# Designing a nanobody against an Hpt domain protein

The target is an Hpt domain-containing protein from Aquimonas.

Target sequence: MSIDGFDSLLALYRLALKDKRLKLRRYMASIREAASNEAAEADVTELRGMLHKMAGSAGAYGFPEVSDKARAIERQWIAWIKSPAEARRPVQALCAELLTPTLELLVLIDKAIAAASQATEEQEDP

Starting nanobody, numbered sequentially along its chain: EVQLQASGGGFVQPGGSLRLSCAASGSTLSSYTIGWFRQAPGKEREFVSAIGPSSFGISYYADSVKGRFTISRDNSKNTVYLQMNSLRAEDTATYYCAPGFPRWGPRGYRYWGQGTQVTVSS

Backbone model:
């Protein structure tokens, strides 16, 4: 079976994971520095959307651990978004609680990026 | 495990068009990477095109079909399509679709099902 098509699809996904890794760091930093819950709402919405897409796609590309972790973190942000404003916890407190799970997700993304690179190189070796 | 069925093949003259369908019963295709492959007699099965899940639906094409073939997804019909235009004699093959996991390369695509024959001849 020709390997050229498999390499290219995986290579495109690898680039997408690199982009998501960078954006994860940026959103967490921005939310941590937000002056209020209201100031953070746009970034939280964008972060949740990105986690949702990652959760829906990573498993299909062969990285279920990335999908599962992203979904777990997404659920926490969904709960915050759905809380009424007067009951909503400070966003900085949730951001601090989710720091360790998010760092774990970043590690899983790094492992997926490395695995995608190795599979491409091994498949091209005659 | 998902089992897929390819259909829509037939006889066509060079320059003609066909649309192949890849459908599953009992499973939602929108959460899978789906690949199209083809095999001519006496040759290895070769990659044609693939589409990612709906949440990240990157499409990719082998160089031999790029610009002539289009892969698409219709979630309402739980079907992936391969539109084949400007067909050439070398496109003659049995076409298969399969779910797969690109991480594992060709080994990640299993359960090929019955193929559909495409014959391009004058």
């Amino acid at each position: 079976m020709s390997i050229d098509g498999f390499d290219s699809l995986l290579a495109l996904y690898r680039l997408a994971l690199k982009d998501k890794r960078l954006k994860l760091r940026r959103y967490m930093a921005s939310i941590r520095e937000a002056a209020s819950n209201e100031a953070a709402e746009a970034d939280v919405t964008e972060l949740r959307g990105m986690l949702h897409k990652m959760a829906g796609s990573a498993g299909a590309y062969g990285f279920p651990e990335v999908s599962d972790k992203a979904r777990a973190i997404e659920r926490q942000w969904i709960a915050w978004i759905k809380s009424p404003a007067e009951a909503r916890r400070p966003v900085q407190a949730l951001c601090a609680e989710l720091l360790t799970p998010t760092l774990e997700l970043l590690v899983l993304i790094d492992k997926a990026i490395a695995a995608a690179s190795q599979a491409t190189e091994e498949q091209e070796d005659p | 495990e998902v089992q897929l069925q390819a259909s829509g093949g037939g006889f066509v003259q060079p320059g003609g068009s066909l649309r192949l369908s890849c459908a599953a019963s009992g499973s939602t295709l929108s959460s899978y990477t789906i690949g199209w492959f083809r095999q001519a007699p006496g040759k290895e099965r070769e990659f044609v095109s693939a589409i990612g899940p709906s949440s990240f639906g990157i499409s990719y094409y082998a160089d031999s079909v790029k610009g002539r073939f289009t892969i698409s997804r219709d979630n309402s019909k739980n079907t992936v399509y391969l539109q084949m235009n400007s067909l050439r004699a070398e496109d003659t093959a049995t076409y298969y679709c399969a779910p797969g996991f690109p991480r594992w390369g060709p080994r990640g695509y299993r359960y090929w099902g019955q193929g559909t024959q495409v014959t391009v001849s004058s």

All structures and binding effects here are computed predictions, not experimental measurements.

## 1. F56L and Y109H

Binder F56 in CDR2 lies against target Y13, A16 and Y61, and its backbone hydrogen-bonds to Y61. Binder Y109 in CDR3 meets target F6. Can smaller side chains do these jobs?

Prediction: The mutant is disfavored by the calculation. No reliable pose emerges, perhaps because both swaps give up aromatic surface.

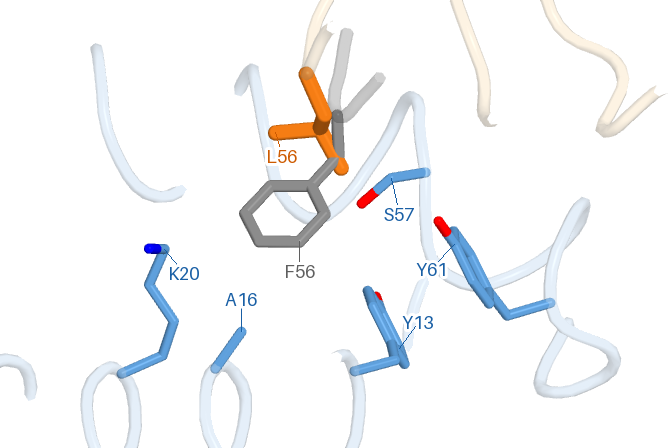
F56L near target Y13, A16 and Y61, with old side chains gray, new ones orange and target residues blue. Here and below, any dashes link polar atoms that lie close in one sampled model; a bond that most other predictions lack is treated as absent in the text.

## 2. P102W and R103V

In CDR3, P102 rests on target L9, L10 and Y61. R103 hydrogen-bonds to the target backbone at Y61 and G62, touches F63 and forms a salt bridge with E65. What do tryptophan and valine offer?

Prediction: Predicted affinity decreases, and the placement is uncertain. Tryptophan may crowd the proline's site, while valine lacks arginine's reach.

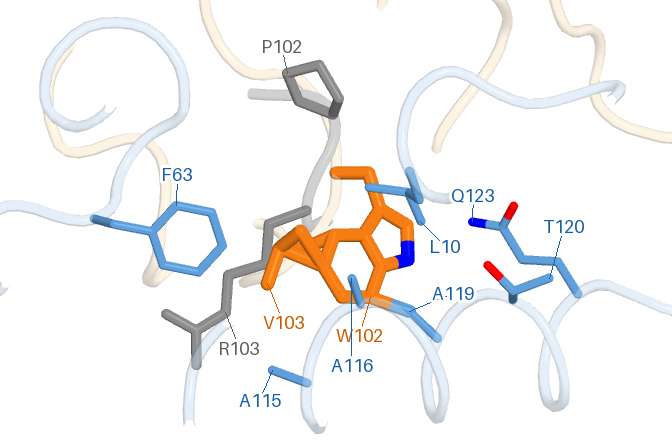
P102W and R103V near target L10, F63 and A115.

## 3. S55D and F101S

Binder S55 hydrogen-bonds to the backbone of target G56 and S57, while binder F101 covers target G59, A60 and G62. Do aspartate and serine suit these spots?

Prediction: The pair is expected to hurt. Without a dependable pose, the contacts cannot show which swap is responsible.

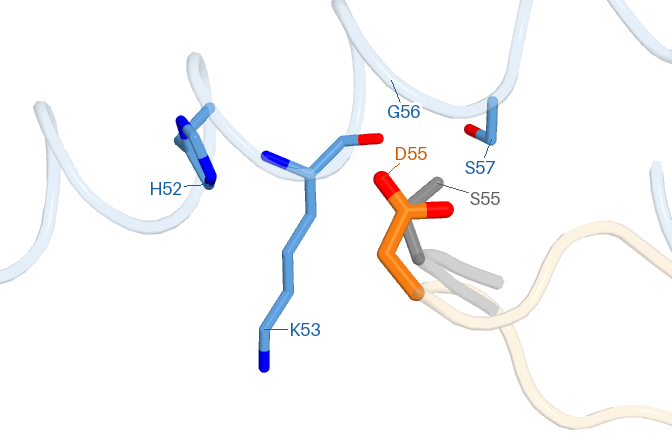
S55D beside target K53, G56 and S57.

## 4. S55D and F101V

What if the same aspartate comes with valine replacing F101 over target G59, A60 and G62?

Prediction: Predicted affinity is higher, and this becomes the baseline, the design that further swaps build on. D55 rests against target G56, and V101 grazes target F6, A60, Y61 and G62. Only position 101 differs from the previous mutant, so valine outperforms serine, probably by keeping some nonpolar surface.

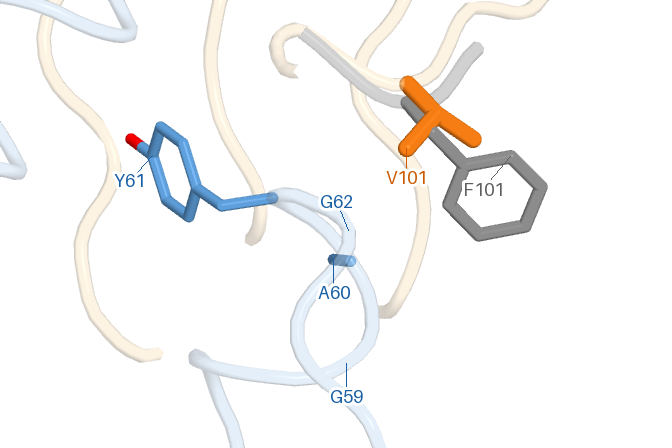
F101V beside target A60, Y61 and G62.

## 5. S59T and P102A

Binder S59 in CDR2 brushes target L9, and P102 now sits against target F6, L10 and Y61. How do threonine and alanine compare?

Prediction: The predicted effect is strongly negative, with no convincing pose. Removing the proline ring may cost both hydrophobic contact and loop rigidity.

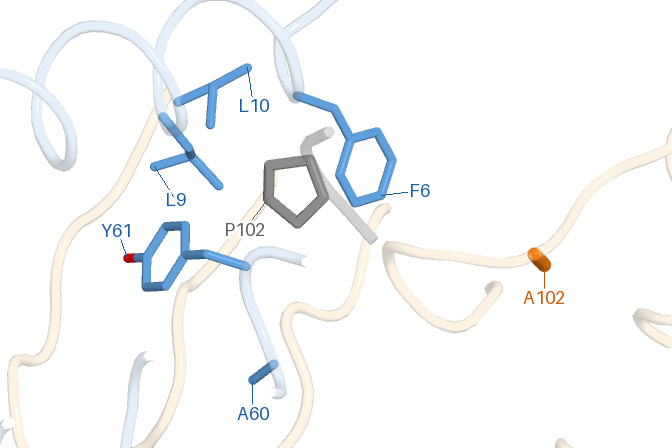
P102A near target F6, L10 and Y61.

## 6. I51W and R103M

Binder I51 in CDR2 only skims target L9. R103 touches target G62 and F63 and hydrogen-bonds to the backbone at Y61 and G62. What happens with tryptophan and methionine?

Prediction: The calculation favors this mutant, the new baseline. W51 still skims L9. M103 keeps the backbone bond to Y61 and extends its packing to target L10, A115 and A119, a nonpolar patch that plausibly suits a long, uncharged chain. CDR2 also adjusts: binder P53 gains a backbone hydrogen bond to target Y61, while binder F56 leaves target Y13 and A16.

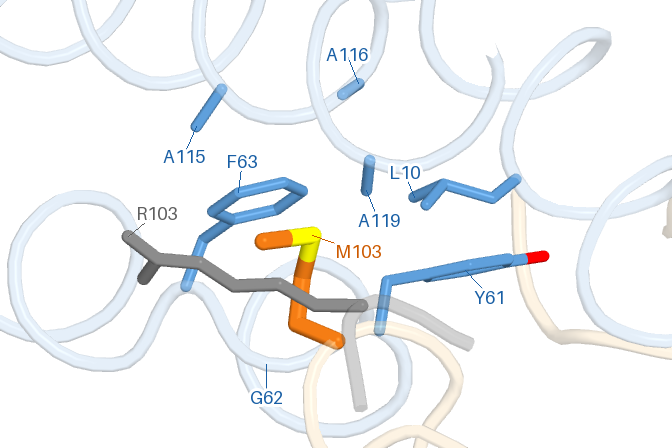
R103M among target L10, F63, A115 and A119.

## 7. S31L and I58W

S31 in CDR1 lightly touches target G59 and A60, and I58 in CDR2 nestles against target L9, L12 and Y13. Does more bulk pay off?

Prediction: Predicted affinity is much lower, and no pose is trustworthy. Tryptophan may be too large for this helix face, though L31 could also contribute.

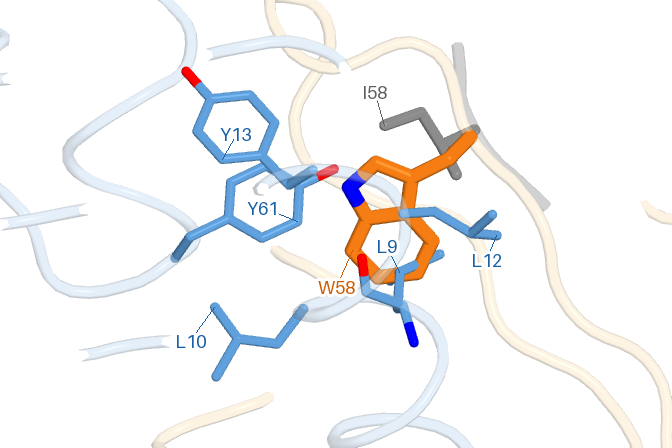
I58W against target L9, L12 and Y13.

## 8. W51I and S54D

Binder W51 skims target L9, and binder S54 grazes target Y13, A16 and S57. What follows from restoring isoleucine and adding a negative charge?

Prediction: The mutant is strongly disfavored by the calculation. I51 still skims L9, but D54 finds no lasting contact. Binder P53 loses its bond to target Y61, and binder D55 loses a salt bridge the baseline makes with target K20. Either swap may reshape CDR2.

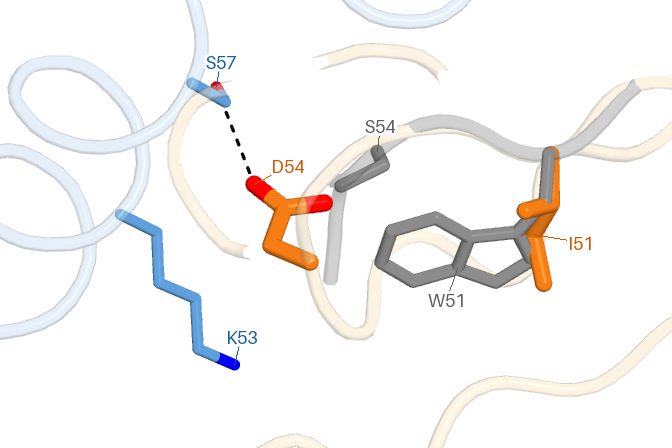
S54D and W51I, shown with target K53 and S57.

## 9. T33V and I58L

T33 in CDR1 contacts target F6, L9 and Y61, while binder I58 meets target L9, L12 and Y13. Do replacements of similar size matter?

Prediction: Predicted affinity increases, so both swaps join the baseline. V33 touches L9 and Y61, and L58 keeps isoleucine's partners. The contacts explain little, although trading a hydroxyl for a methyl may suit these nonpolar neighbors.

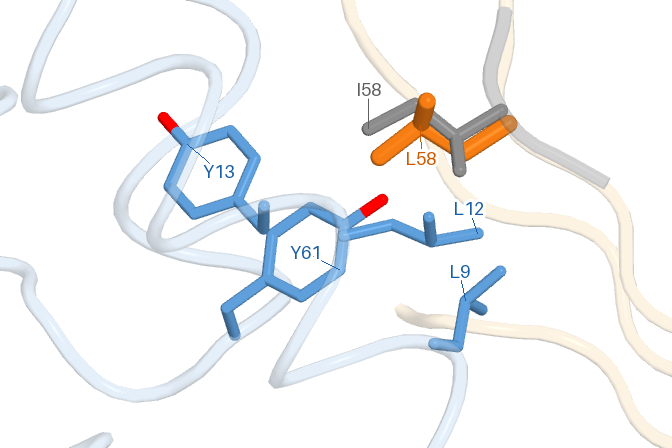
I58L beside target L9, L12 and Y13.

## 10. S31P and G52V

Binder S31 brushes target G59 and A60, and G52 in CDR2 brushes target L9 and Y61. Can proline and valine make more of these light contacts?

Prediction: The swaps are expected to hurt considerably. V52 presses on Y61 and P31 grazes A60, but the nanobody binds in a different modelled pose. The baseline arrangement may leave no room for a side chain at 52.

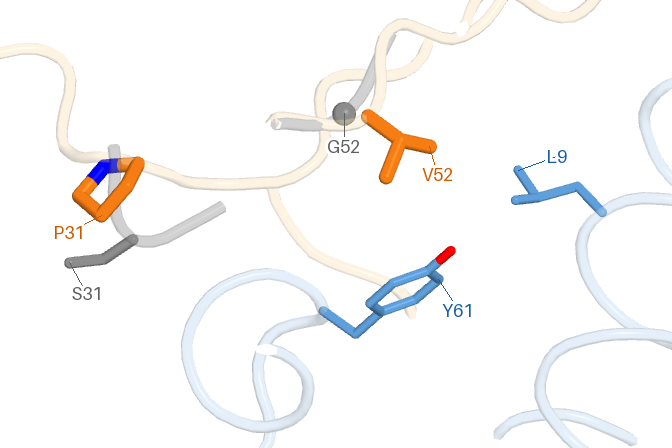
G52V and S31P, shown with target L9 and Y61.

## 11. G52Y and P53M

Next to binder G52, with its light touch on target L9 and Y61, P53 lies on target S57, A60 and Y61 and hydrogen-bonds to Y61 through its backbone. How do tyrosine and methionine fare?

Prediction: Predicted affinity decreases sharply, with no settled pose. The glycine-proline pair probably shapes a turn that these larger residues cannot reproduce.

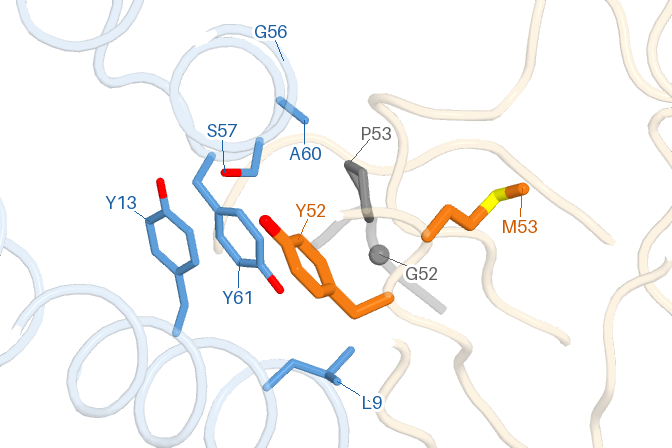
G52Y and P53M near target L9, S57 and Y61.

## 12. P53S and P102A

Both binder prolines contact target Y61, with P53 also on S57 and A60, and P102 on F6 and L10. Can small, more flexible residues stand in?

Prediction: The calculation strongly disfavors them and yields no reliable pose. Both loops may depend on their rings for shape and packing.

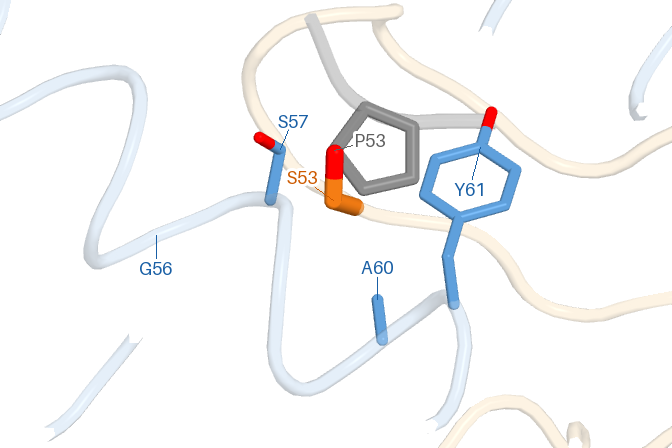
P53S beside target S57, A60 and Y61.

## 13. V101M and P102Y

Binder V101 now rests on target Y61, and P102 on target F6, L10 and Y61. What comes of enlarging both?

Prediction: A large negative effect is predicted, and the placement is unresolved. Every mutant lacking P102 has lost ground, which points toward the proline, though it is never swapped alone.

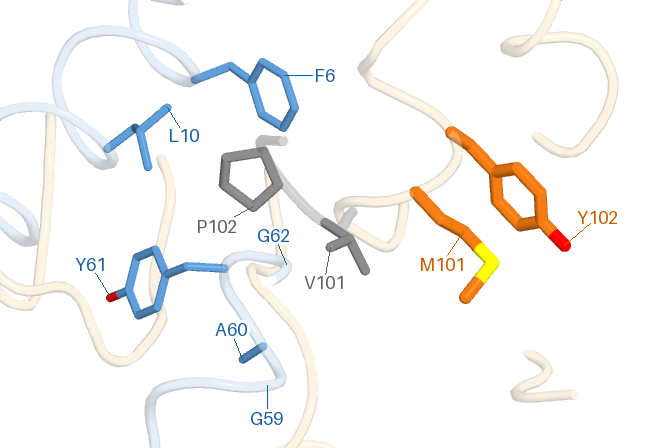
V101M and P102Y near target F6, L10 and Y61.

## 14. S54N and S59T

Binder S54 grazes target Y13, A16 and S57, and binder S59 grazes target L9 and L12. Do slightly larger polar residues make a difference?

Prediction: Predicted affinity is essentially unchanged, and the baseline stays. N54 leans on Y13, while T59 keeps the same faint contacts. Threonine's apparent tolerance suggests that P102A drove the loss in mutant 5.

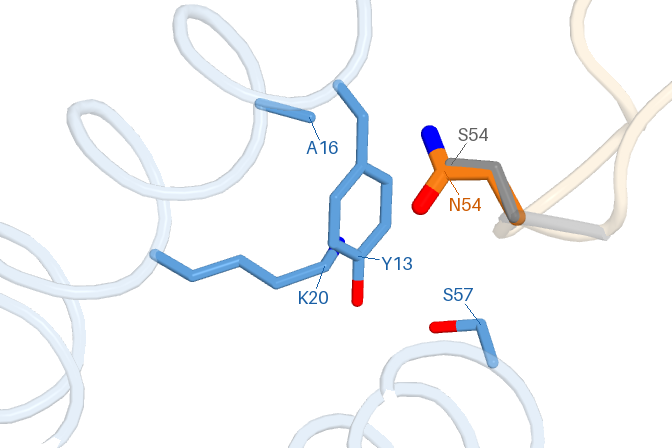
S54N near target Y13, A16 and S57.

## 15. S31N and Y109A

Binder S31 sits at the edge of target G59 and A60, and binder Y109 lies against target F6. What do asparagine and alanine bring?

Prediction: Predicted affinity is far lower, with no credible pose. Losing the ring against F6 is a plausible cause, but N31 cannot be excluded.

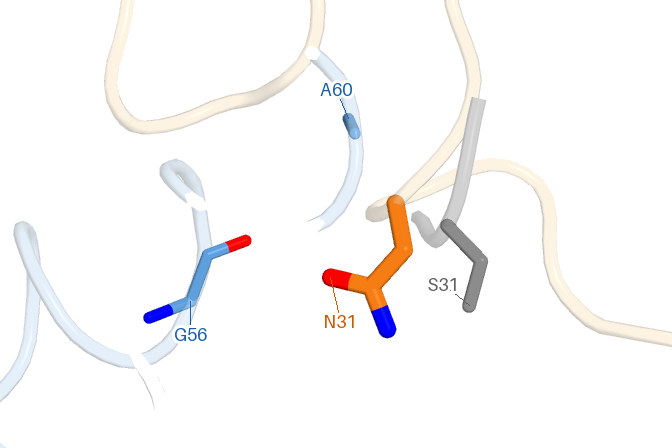
S31N near target G56 and A60.

## 16. D55G and M103R

Binder D55 pairs with target K20 and touches target K53. M103 fills the target patch around L10, F63, A115 and A119. How do glycine and the original arginine compare?

Prediction: The predicted effect is heavily negative. R103 forms a salt bridge with target E65 but gives up L10, A115 and A119, and G55 merely brushes K53. The new charge pair apparently cannot repay the lost packing and K20 bridge.

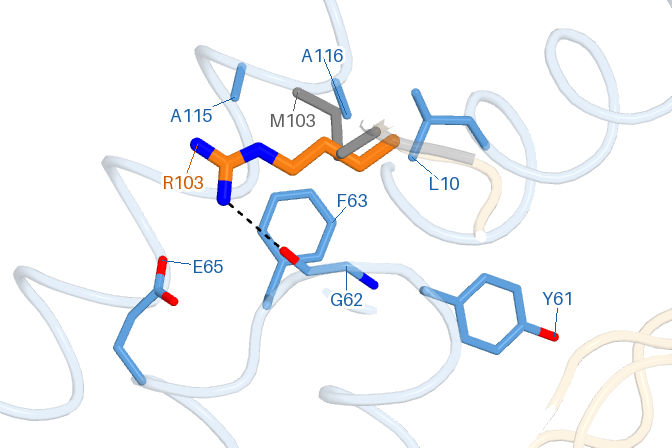
M103R near target L10, F63, E65 and A115.

## 17. P106F and Y109H

In CDR3, P106 skims target I3, and Y109 contacts target F6. What happens with phenylalanine at the first position and histidine at the second?

Prediction: This is expected to hurt substantially. F106 reaches F6, but H109 has no consistent partner. Binder V101 leaves target Y61, and binder P102 and M103 leave target L10, suggesting that the loop is displaced.

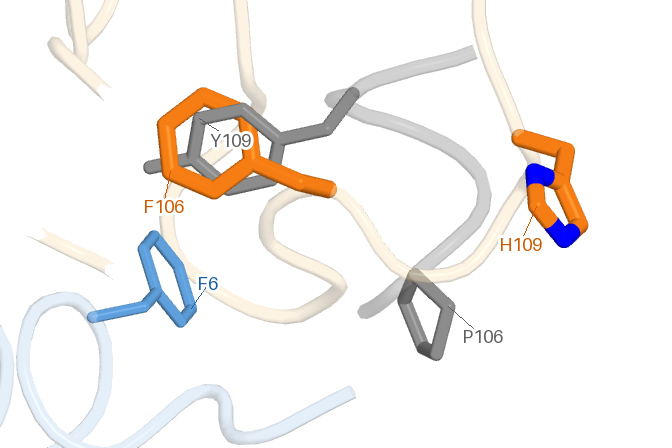
P106F and Y109H beside target F6.

## 18. V101S and M103R

Binder V101 and M103 both touch target Y61, and M103 reaches on to target L10, A115 and A119. Can polar residues serve here?

Prediction: Predicted affinity decreases greatly. The pose moves, and neither new residue holds a stable contact, consistent with this surface preferring nonpolar partners.

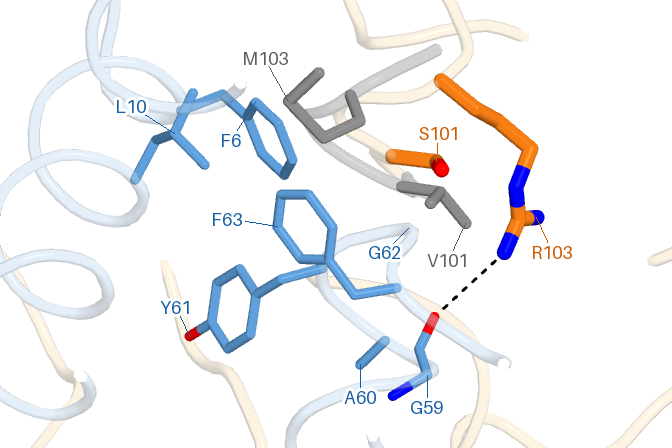
M103R and V101S near target L10, Y61 and F63.

## What the target wants

The best design is mutant 9, carrying T33V, I51W, S55D, I58L, F101V and R103M. Its predicted affinity is far higher than the starting nanobody's, and its modelled interface is moderately confident.

Final sequence: EVQLQASGGGFVQPGGSLRLSCAASGSTLSSYVIGWFRQAPGKEREFVSAWGPSDFGLSYYADSVKGRFTISRDNSKNTVYLQMNSLRAEDTATYYCAPGVPMWGPRGYRYWGQGTQVTVSS

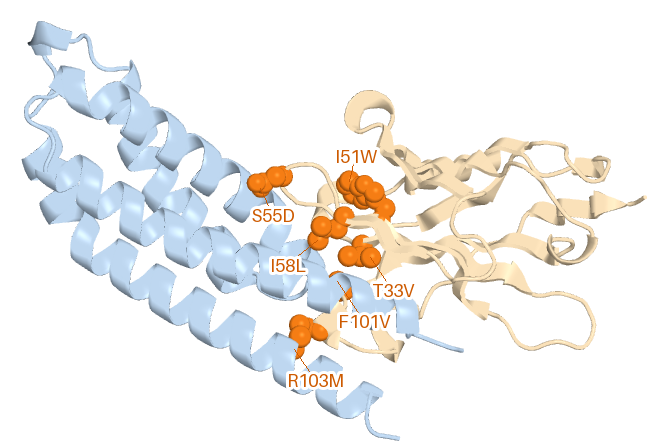
The final complex, with the target pale blue, the binder pale orange and changed side chains as orange spheres.

The predictions favor a largely nonpolar interface centered on target Y61, surrounded by binder V33, P53, V101, P102 and M103, with backbone hydrogen bonds from positions 53 and 103. They favor a long, uncharged chain at binder 103 to reach target L10, A115 and A119, and leucine at binder 58 against target L9, L12 and Y13. Binder Y109 supplies a ring for target F6, and binder D55 a negative charge for target K20. Framework residues F47, Y60 and W112 cover the target's N-terminal end.

Because swaps come in pairs, most single-position preferences remain inferences. The calculations argue against replacing binder G52, P53, P102 or Y109, and against tryptophan at 58, serine at 101 or a return to arginine at 103.